# Design review: a minibinder against an NTF2 family protein

The target was a nuclear transport factor 2 (NTF2) family protein from a Gemmatimonadota bacterium, possibly a single domain of it. The site combined a patch of strands with neighboring loops, including a proline-rich stretch near the C-terminus.

Target sequence: MTRHAFTLALAIAATACVQAQPGVEAPSDELAPYLPTAEQKAEVTATLQLLFDALETGDEALLRSVTDPSVVMHFTETRDGITTFGSSTLDGLAERISSSEAPLIERFWDPIVVVDGSLATIWTPYDFYVGENFSHCGVDAANMMAGEEGWRIVALSWTRFQPPACELHPEGPPSM

Starting 68-residue binder: QEFEPQDEGNIWVYLRMLANGKELTPEQEEILQAAIQKLVDAGKAEELIEKVAESNPAAAEILKRILQ

The two are predicted to dock like this:
Amino acid sequence: MTRHAFTLALAIAATACVQAQPGVEAPSDELAPYLPTAEQKAEVTATLQLLFDALETGDEALLRSVTDPSVVMHFTETRDGITTFGSSTLDGLAERISSSEAPLIERFWDPIVVVDGSLATIWTPYDFYVGENFSHCGVDAANMMAGEEGWRIVALSWTRFQPPACELHPEGPPSM
Amino acid sequence: QEFEPQDEGNIWVYLRMLANGKELTPEQEEILQAAIQKLVDAGKAEELIEKVAESNPAAAEILKRILQ
Repeated sequence: MTRHAFTLALAIAATACVQAQPGVEAPSDELAPYLPTAEQKAEVTATLQLLFDALETGDEALLRSVTDPSVVMHFTETRDGITTFGSSTLDGLAERISSSEAPLIERFWDPIVVVDGSLATIWTPYDFYVGENFSHCGVDAANMMAGEEGWRIVALSWTRFQPPACELHPEGPPSM
Repeated sequence: QEFEPQDEGNIWVYLRMLANGKELTPEQEEILQAAIQKLVDAGKAEELIEKVAESNPAAAEILKRILQ
């Protein structure tokens, strides 16, 4: 008694061999599969904004709601052509925002977002103020992971510069 | 007082406001004046004027007038 072979169903698929290539590769072609939907970009952008809202209001619970407990935070600072490397911890940041006497105001504009399912990356110019005092500007870069309760930040890296080495906000200092 | 990176940043952002025809609040004016005083005390005023002039000639002229 022989075991039967698996029956292959004849699929009548229109196997159009798509003629290979675009004639010209645009600068964004490598990123096209990873461009966010409008909803994904809004969700990722809102997650970063919630982080900055936590800084401004000193809200540790909000800070922890948008960050993974294992989040890594690293930065460079460039002064007079000399670049140094630094790091922060989530607990250190939580202490800073809760003990600050002035609002910590971080803003971003024109973010670039890319997404692959449960992973998002955001790259954006930013500036940072302590009350009405300018502190620094640069680029924020974050990796976020999708969880059951939304996006959470698992890595945050940034540069600290002074003008004109970084862009100033198009609309000037924050309204206070 | 030492002239720190954020003092230069404060000069850049508030001179840009003035160069764009905007008024500073009293607190912003105090911040700008304090940062400029530190700049002068550090002997870095001419260096910063030249640097600002490369990016924003109008802001550099305002800084020159403040330092007269």

Every structure and binding effect described here was computed rather than measured.

Binder helix 1 initially lay against target strand residues R79, N133 and F134 and the loop from Q162 to P173, while helix 2 met target E132 and N133. Throughout, residues numbered up to 68 are the binder's, and higher numbers are the target's. The parent sequence means the best design at that point.

## Around target E132 and the face of helix 1

Y14F removed the hydroxyl from a helix 1 tyrosine that hydrogen-bonded to the target's E132 backbone and rested on P173. The mutant was predicted to bind far less avidly than the parent sequence. Phenylalanine kept the P173 contact but lost the hydrogen bond, the binder shifted, and binder Q28 lost its own bond to E132. The hydroxyl probably helped position the helix.

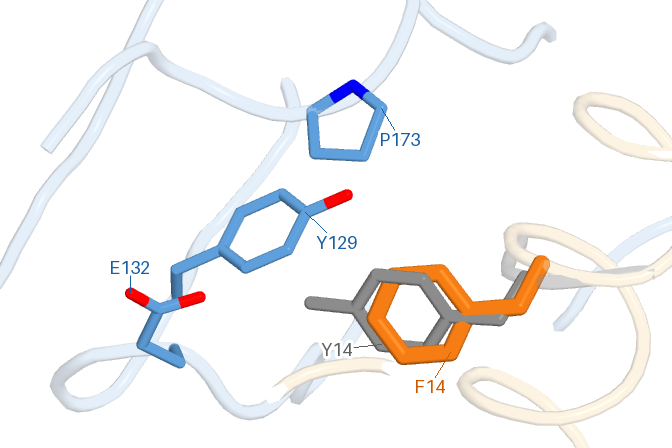
Y14F, with the old side chain in gray, the new one in orange, and target Y129, E132 and P173 in blue. Throughout, dashed lines are the polar contacts of just the one model drawn; the text follows the consensus of the predictions, so the two can differ.

Q6E and R16Q came together in helix 1. Q6 had grazed target F134, S135 and Q162, while R16 lay against L168 and bonded to the H169 backbone. With both in place, predicted binding improved, and this became the parent sequence. E6 formed a salt bridge with target R79, and Q16 preserved the arginine's contacts. Binder V13 also gained Y129 and P173, N10 traded packing for a hydrogen bond to N133, and W12 lost its bond to P163. The charge pair plausibly helped, but neither substitution was tested alone.

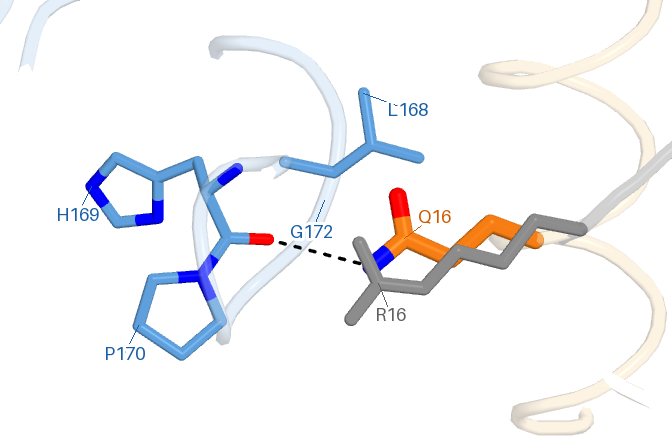
R16Q beside target L168, H169, P170 and G172.

E27S replaced a helix 2 glutamate that sat against the similarly charged target E132. For this binder, the substitution helped modelled binding and was carried forward. Serine hydrogen-bonded to E132, apparently turning a repulsion into an attraction.

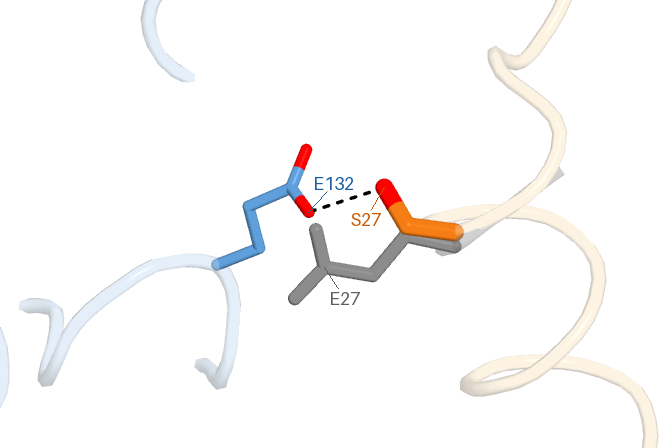
E27S beside target E132.

## The strand patch and the proline-rich loop

P5Y replaced a proline early in helix 1 that touched target R79 and Q162. Of the two designs, the better predicted binder was the parent sequence. Tyrosine reached the same partners, but binder Q16 lost its bond to the H169 backbone. The larger ring may have nudged the helix out of position.

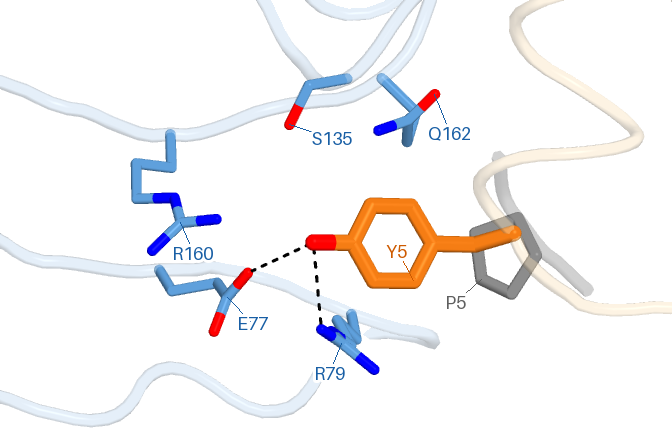
P5Y among target E77, R79, S135, R160 and Q162.

The next mutant combined W12Y, V13W and T25L. In helix 1, W12 had covered target P163, P164 and L168, and V13 had nestled among Y129, F134 and P173; loop residue T25 only brushed E132. Computationally, the mutant compared very unfavorably with the parent sequence. It could not be placed reliably on the target, leaving its contacts unknown. Tryptophan may have overfilled the valine's space, though the other substitutions could have contributed.

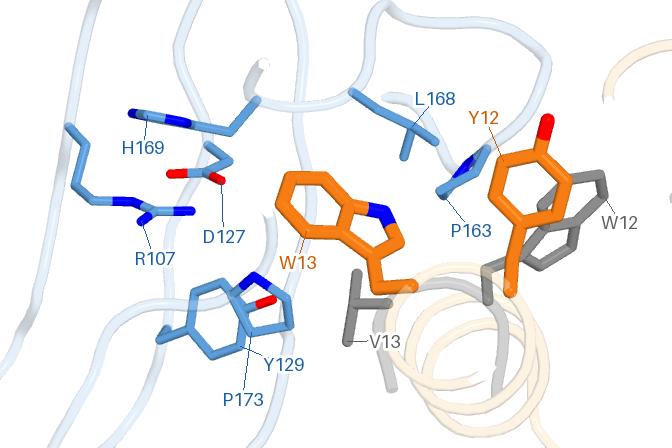
V13W and W12Y with target residues including Y129, P163, L168 and P173.

L32Y changed a helix 2 leucine that had no consistent target contact. The predicted effect was about neutral, and the parent sequence stayed. Tyrosine skimmed target P173. Elsewhere, contacts appeared with S135, N133 and P164, while binder V13 lost Y129 and Y14 lost both its partners. These changes may have offset each other, but the contacts did not explain why disengaging Y14 was tolerated here.

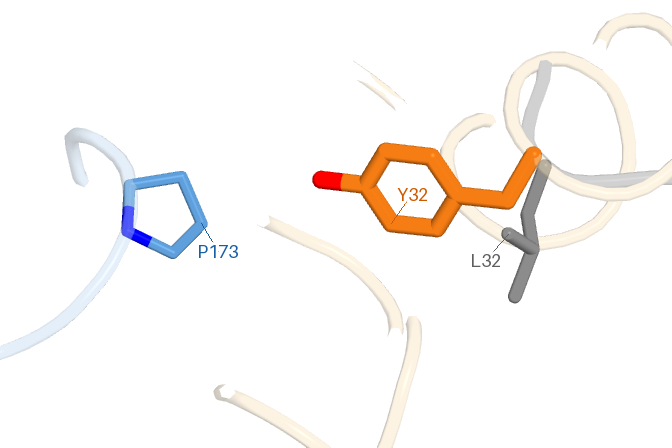
L32Y near target P173.

W12I replaced the tryptophan spanning target P163, P164 and L168. This mutant was expected to bind much less avidly than the parent sequence. Isoleucine reached only P163. Proline rings stack well against aromatic faces, and a small branched side chain probably could not supply that surface.

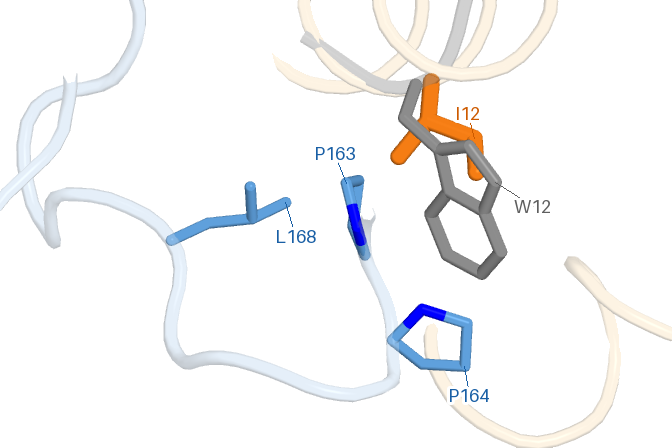
W12I beside target P163, P164 and L168.

Y14W was paired with K22E. Y14 had engaged the target's E132 backbone and P173, while K22, in a binder loop, bonded to the E171 backbone. With these substitutions in place, modelled binding was far worse. Tryptophan retained only P173, E22 made no lasting contact, and binder Q16 lost L168 and H169. As with Y14F, an aromatic ring alone seemed insufficient, although putting an acid near target E171 may also have hurt.

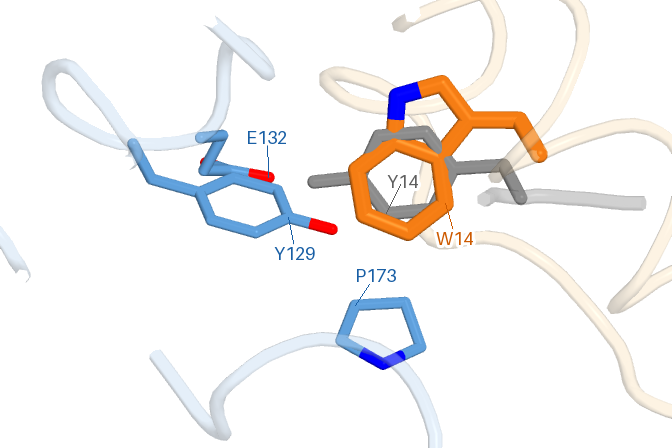
Y14W with target Y129, E132 and P173.

## The periphery and the ends of helix 1

R65E reversed a charge on helix 4, at a position with no regular target contact. For this binder, the substitution was predicted to be roughly binding-neutral and was not kept. Glutamate likewise found no partner, presumably lying too far away to matter.

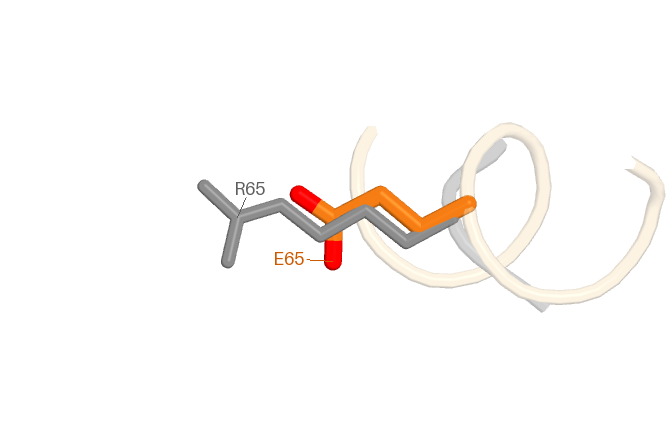
R65E, with no target residue close enough to be drawn.

N20Q, T25S and S55A altered helix 1, the following loop and helix 3, where the old residues lightly touched target P170, E132 and P164, respectively. Between the parent sequence and this mutant, the better predicted binder was the mutant, and all three substitutions were carried forward. Q20 hydrogen-bonded to the P170 backbone, S25 still brushed E132, and A55 had no stable contact. Glutamine's extra reach was the likeliest explanation, though its contribution was not isolated.

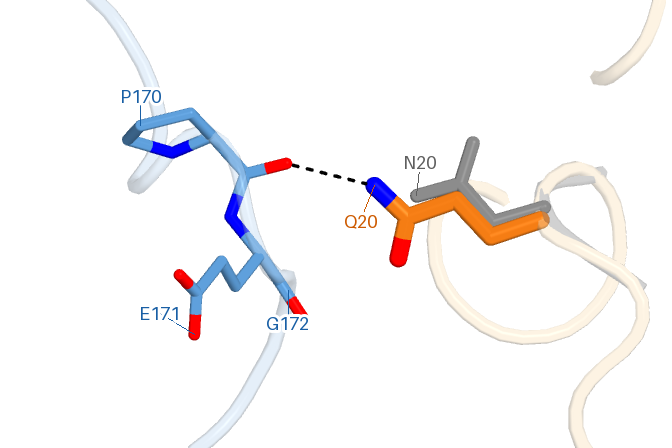
N20Q beside target P170, E171 and G172.

E8D and G9P changed neighbors in helix 1. E8 had grazed target P163, and G9 had lightly met F134, Q162 and P163. Computationally, the mutant bound far less favorably than the parent sequence, and no dependable bound arrangement emerged. Proline lacks the backbone NH needed within a helix and may have distorted this one or crowded the target, but its effect could not be separated from that of E8D.

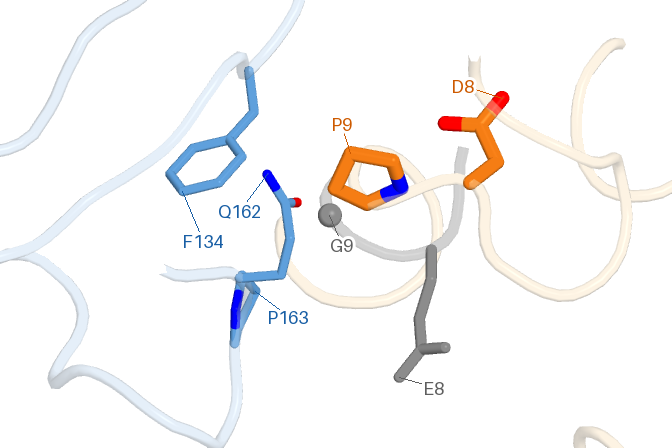
G9P and E8D near target F134, Q162 and P163.

Q20K replaced the glutamine bonded to the target's P170 backbone. The predicted effect on binding was unfavorable. Lysine bonded to the same backbone, so the contacts did not explain the decline. Its charge or greater flexibility may have carried a cost.

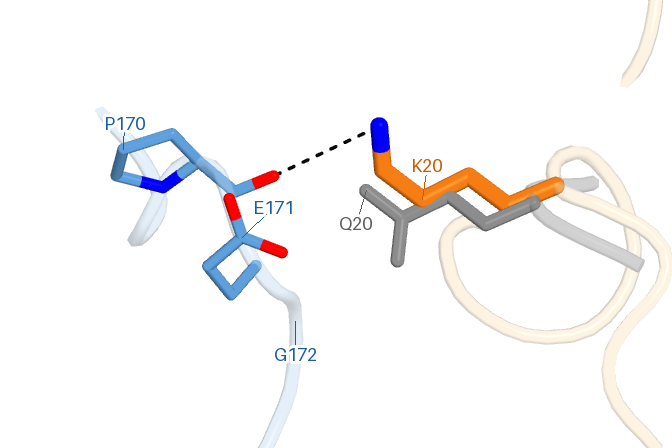
Q20K beside target P170, E171 and G172.

## Across the site, from target R79 to P173

Q20L, I31A and K51L involved three helices. Q20 had bonded to the target's P170 backbone, I31 had leaned on E132, and K51 had rested against P164. The mutant was predicted to bind far less avidly than the parent sequence. L20 lay against E171 without the hydrogen bond, and neither A31 nor L51 held a contact. The binder's N-terminal contacts also rearranged, with F3 meeting target F128 and N10 losing its bond to N133. Removing several supports together probably loosened the fit.

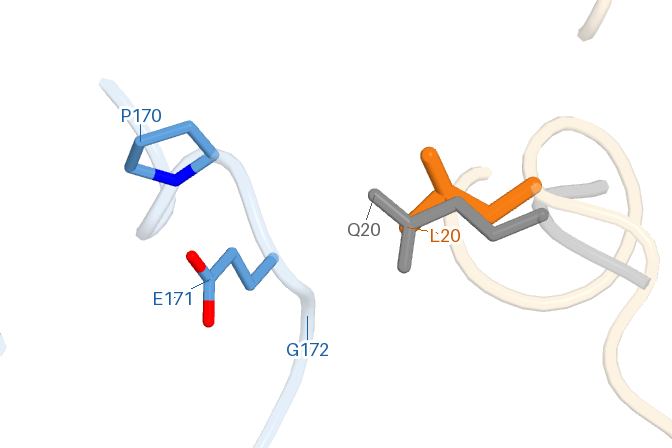
Q20L beside target P170, E171 and G172.

P5D and E6D replaced the proline touching target R79 and Q162 and the glutamate paired with R79. With both aspartates in place, expected binding fell sharply. D5 moved to N133, while D6 kept the salt bridge, touched Q162 and made a backbone-to-backbone bond with F134. Binder F3 gained R96 and F128, and K51 lost P164. The contacts did not readily explain so large a drop, though adjacent aspartates may have reshaped the start of the helix.

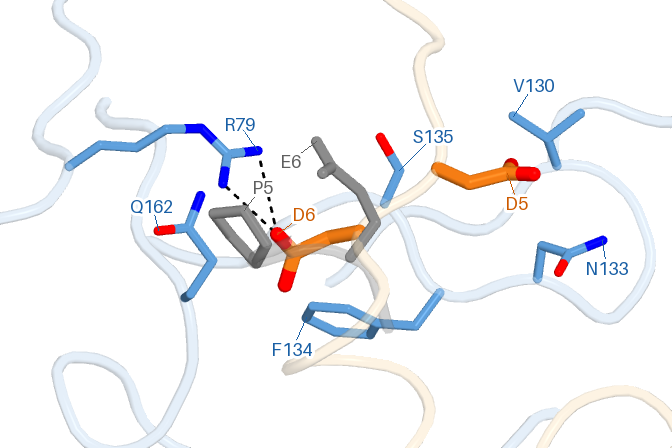
E6D and P5D with target residues including R79, N133, F134 and Q162.

N10S, V13A and Q20N shortened side chains along helix 1. N10 had bonded to target N133 and the F134 backbone, V13 had sat among Y129, F134, L168 and P173, and Q20 had bonded to the P170 backbone. For this binder, the combination greatly hindered predicted binding. S10 kept only the F134 bond, A13 scarcely reached the valine's partners, N20 lost contact, and the binder shifted on the target. Together with the V13W mutant, this suggested a size preference at position 13, although neither substitution was made alone.

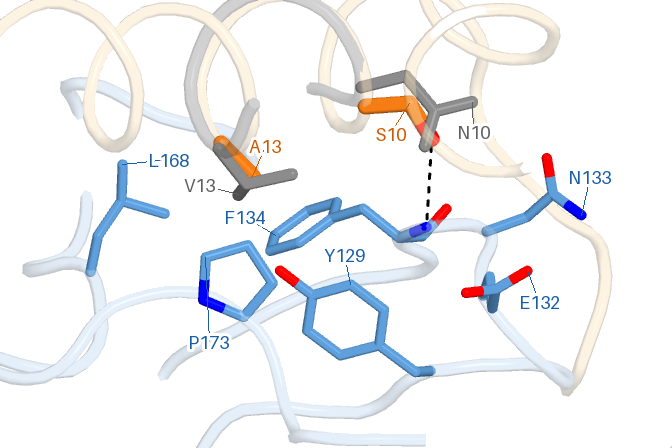
V13A and N10S with target residues including Y129, N133, F134, L168 and P173.

## The whole interface

The best design carried Q6E, R16Q, N20Q, T25S, E27S and S55A. It was predicted to bind far better than the starting design, with a confidently modelled interface.

Final sequence: QEFEPEDEGNIWVYLQMLAQGKELSPSQEEILQAAIQKLVDAGKAEELIEKVAEANPAAAEILKRILQ

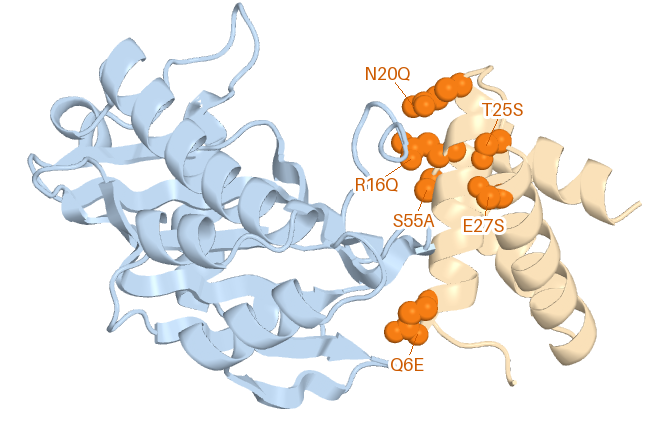
The final complex, with the target in pale blue, the binder in pale orange, and side chains that differ from the start as orange spheres.

The predictions favored an interface built on binder helix 1: a broad aromatic at W12 over target P163 and P164, a medium-sized hydrophobe at V13, and M17 against P173. Position 14 favored tyrosine, which could both touch P173 and bond to the E132 backbone.

Around that core, they favored a compact P5, an acidic E6 near target R79, and a small neutral donor, S27, beside E132. Binder N10, Q16, Q20 and K22 supplied hydrogen bonds to exposed target backbone, while I31 and K51 added packing at the edges. The predictions argued against an acid facing E132, replacing Y14, shrinking W12, or placing tyrosine at position 5 or lysine at 20. Less certainly, because the evidence came from combined substitutions, they also discouraged resizing V13, proline at position 9 and paired aspartates at positions 5 and 6.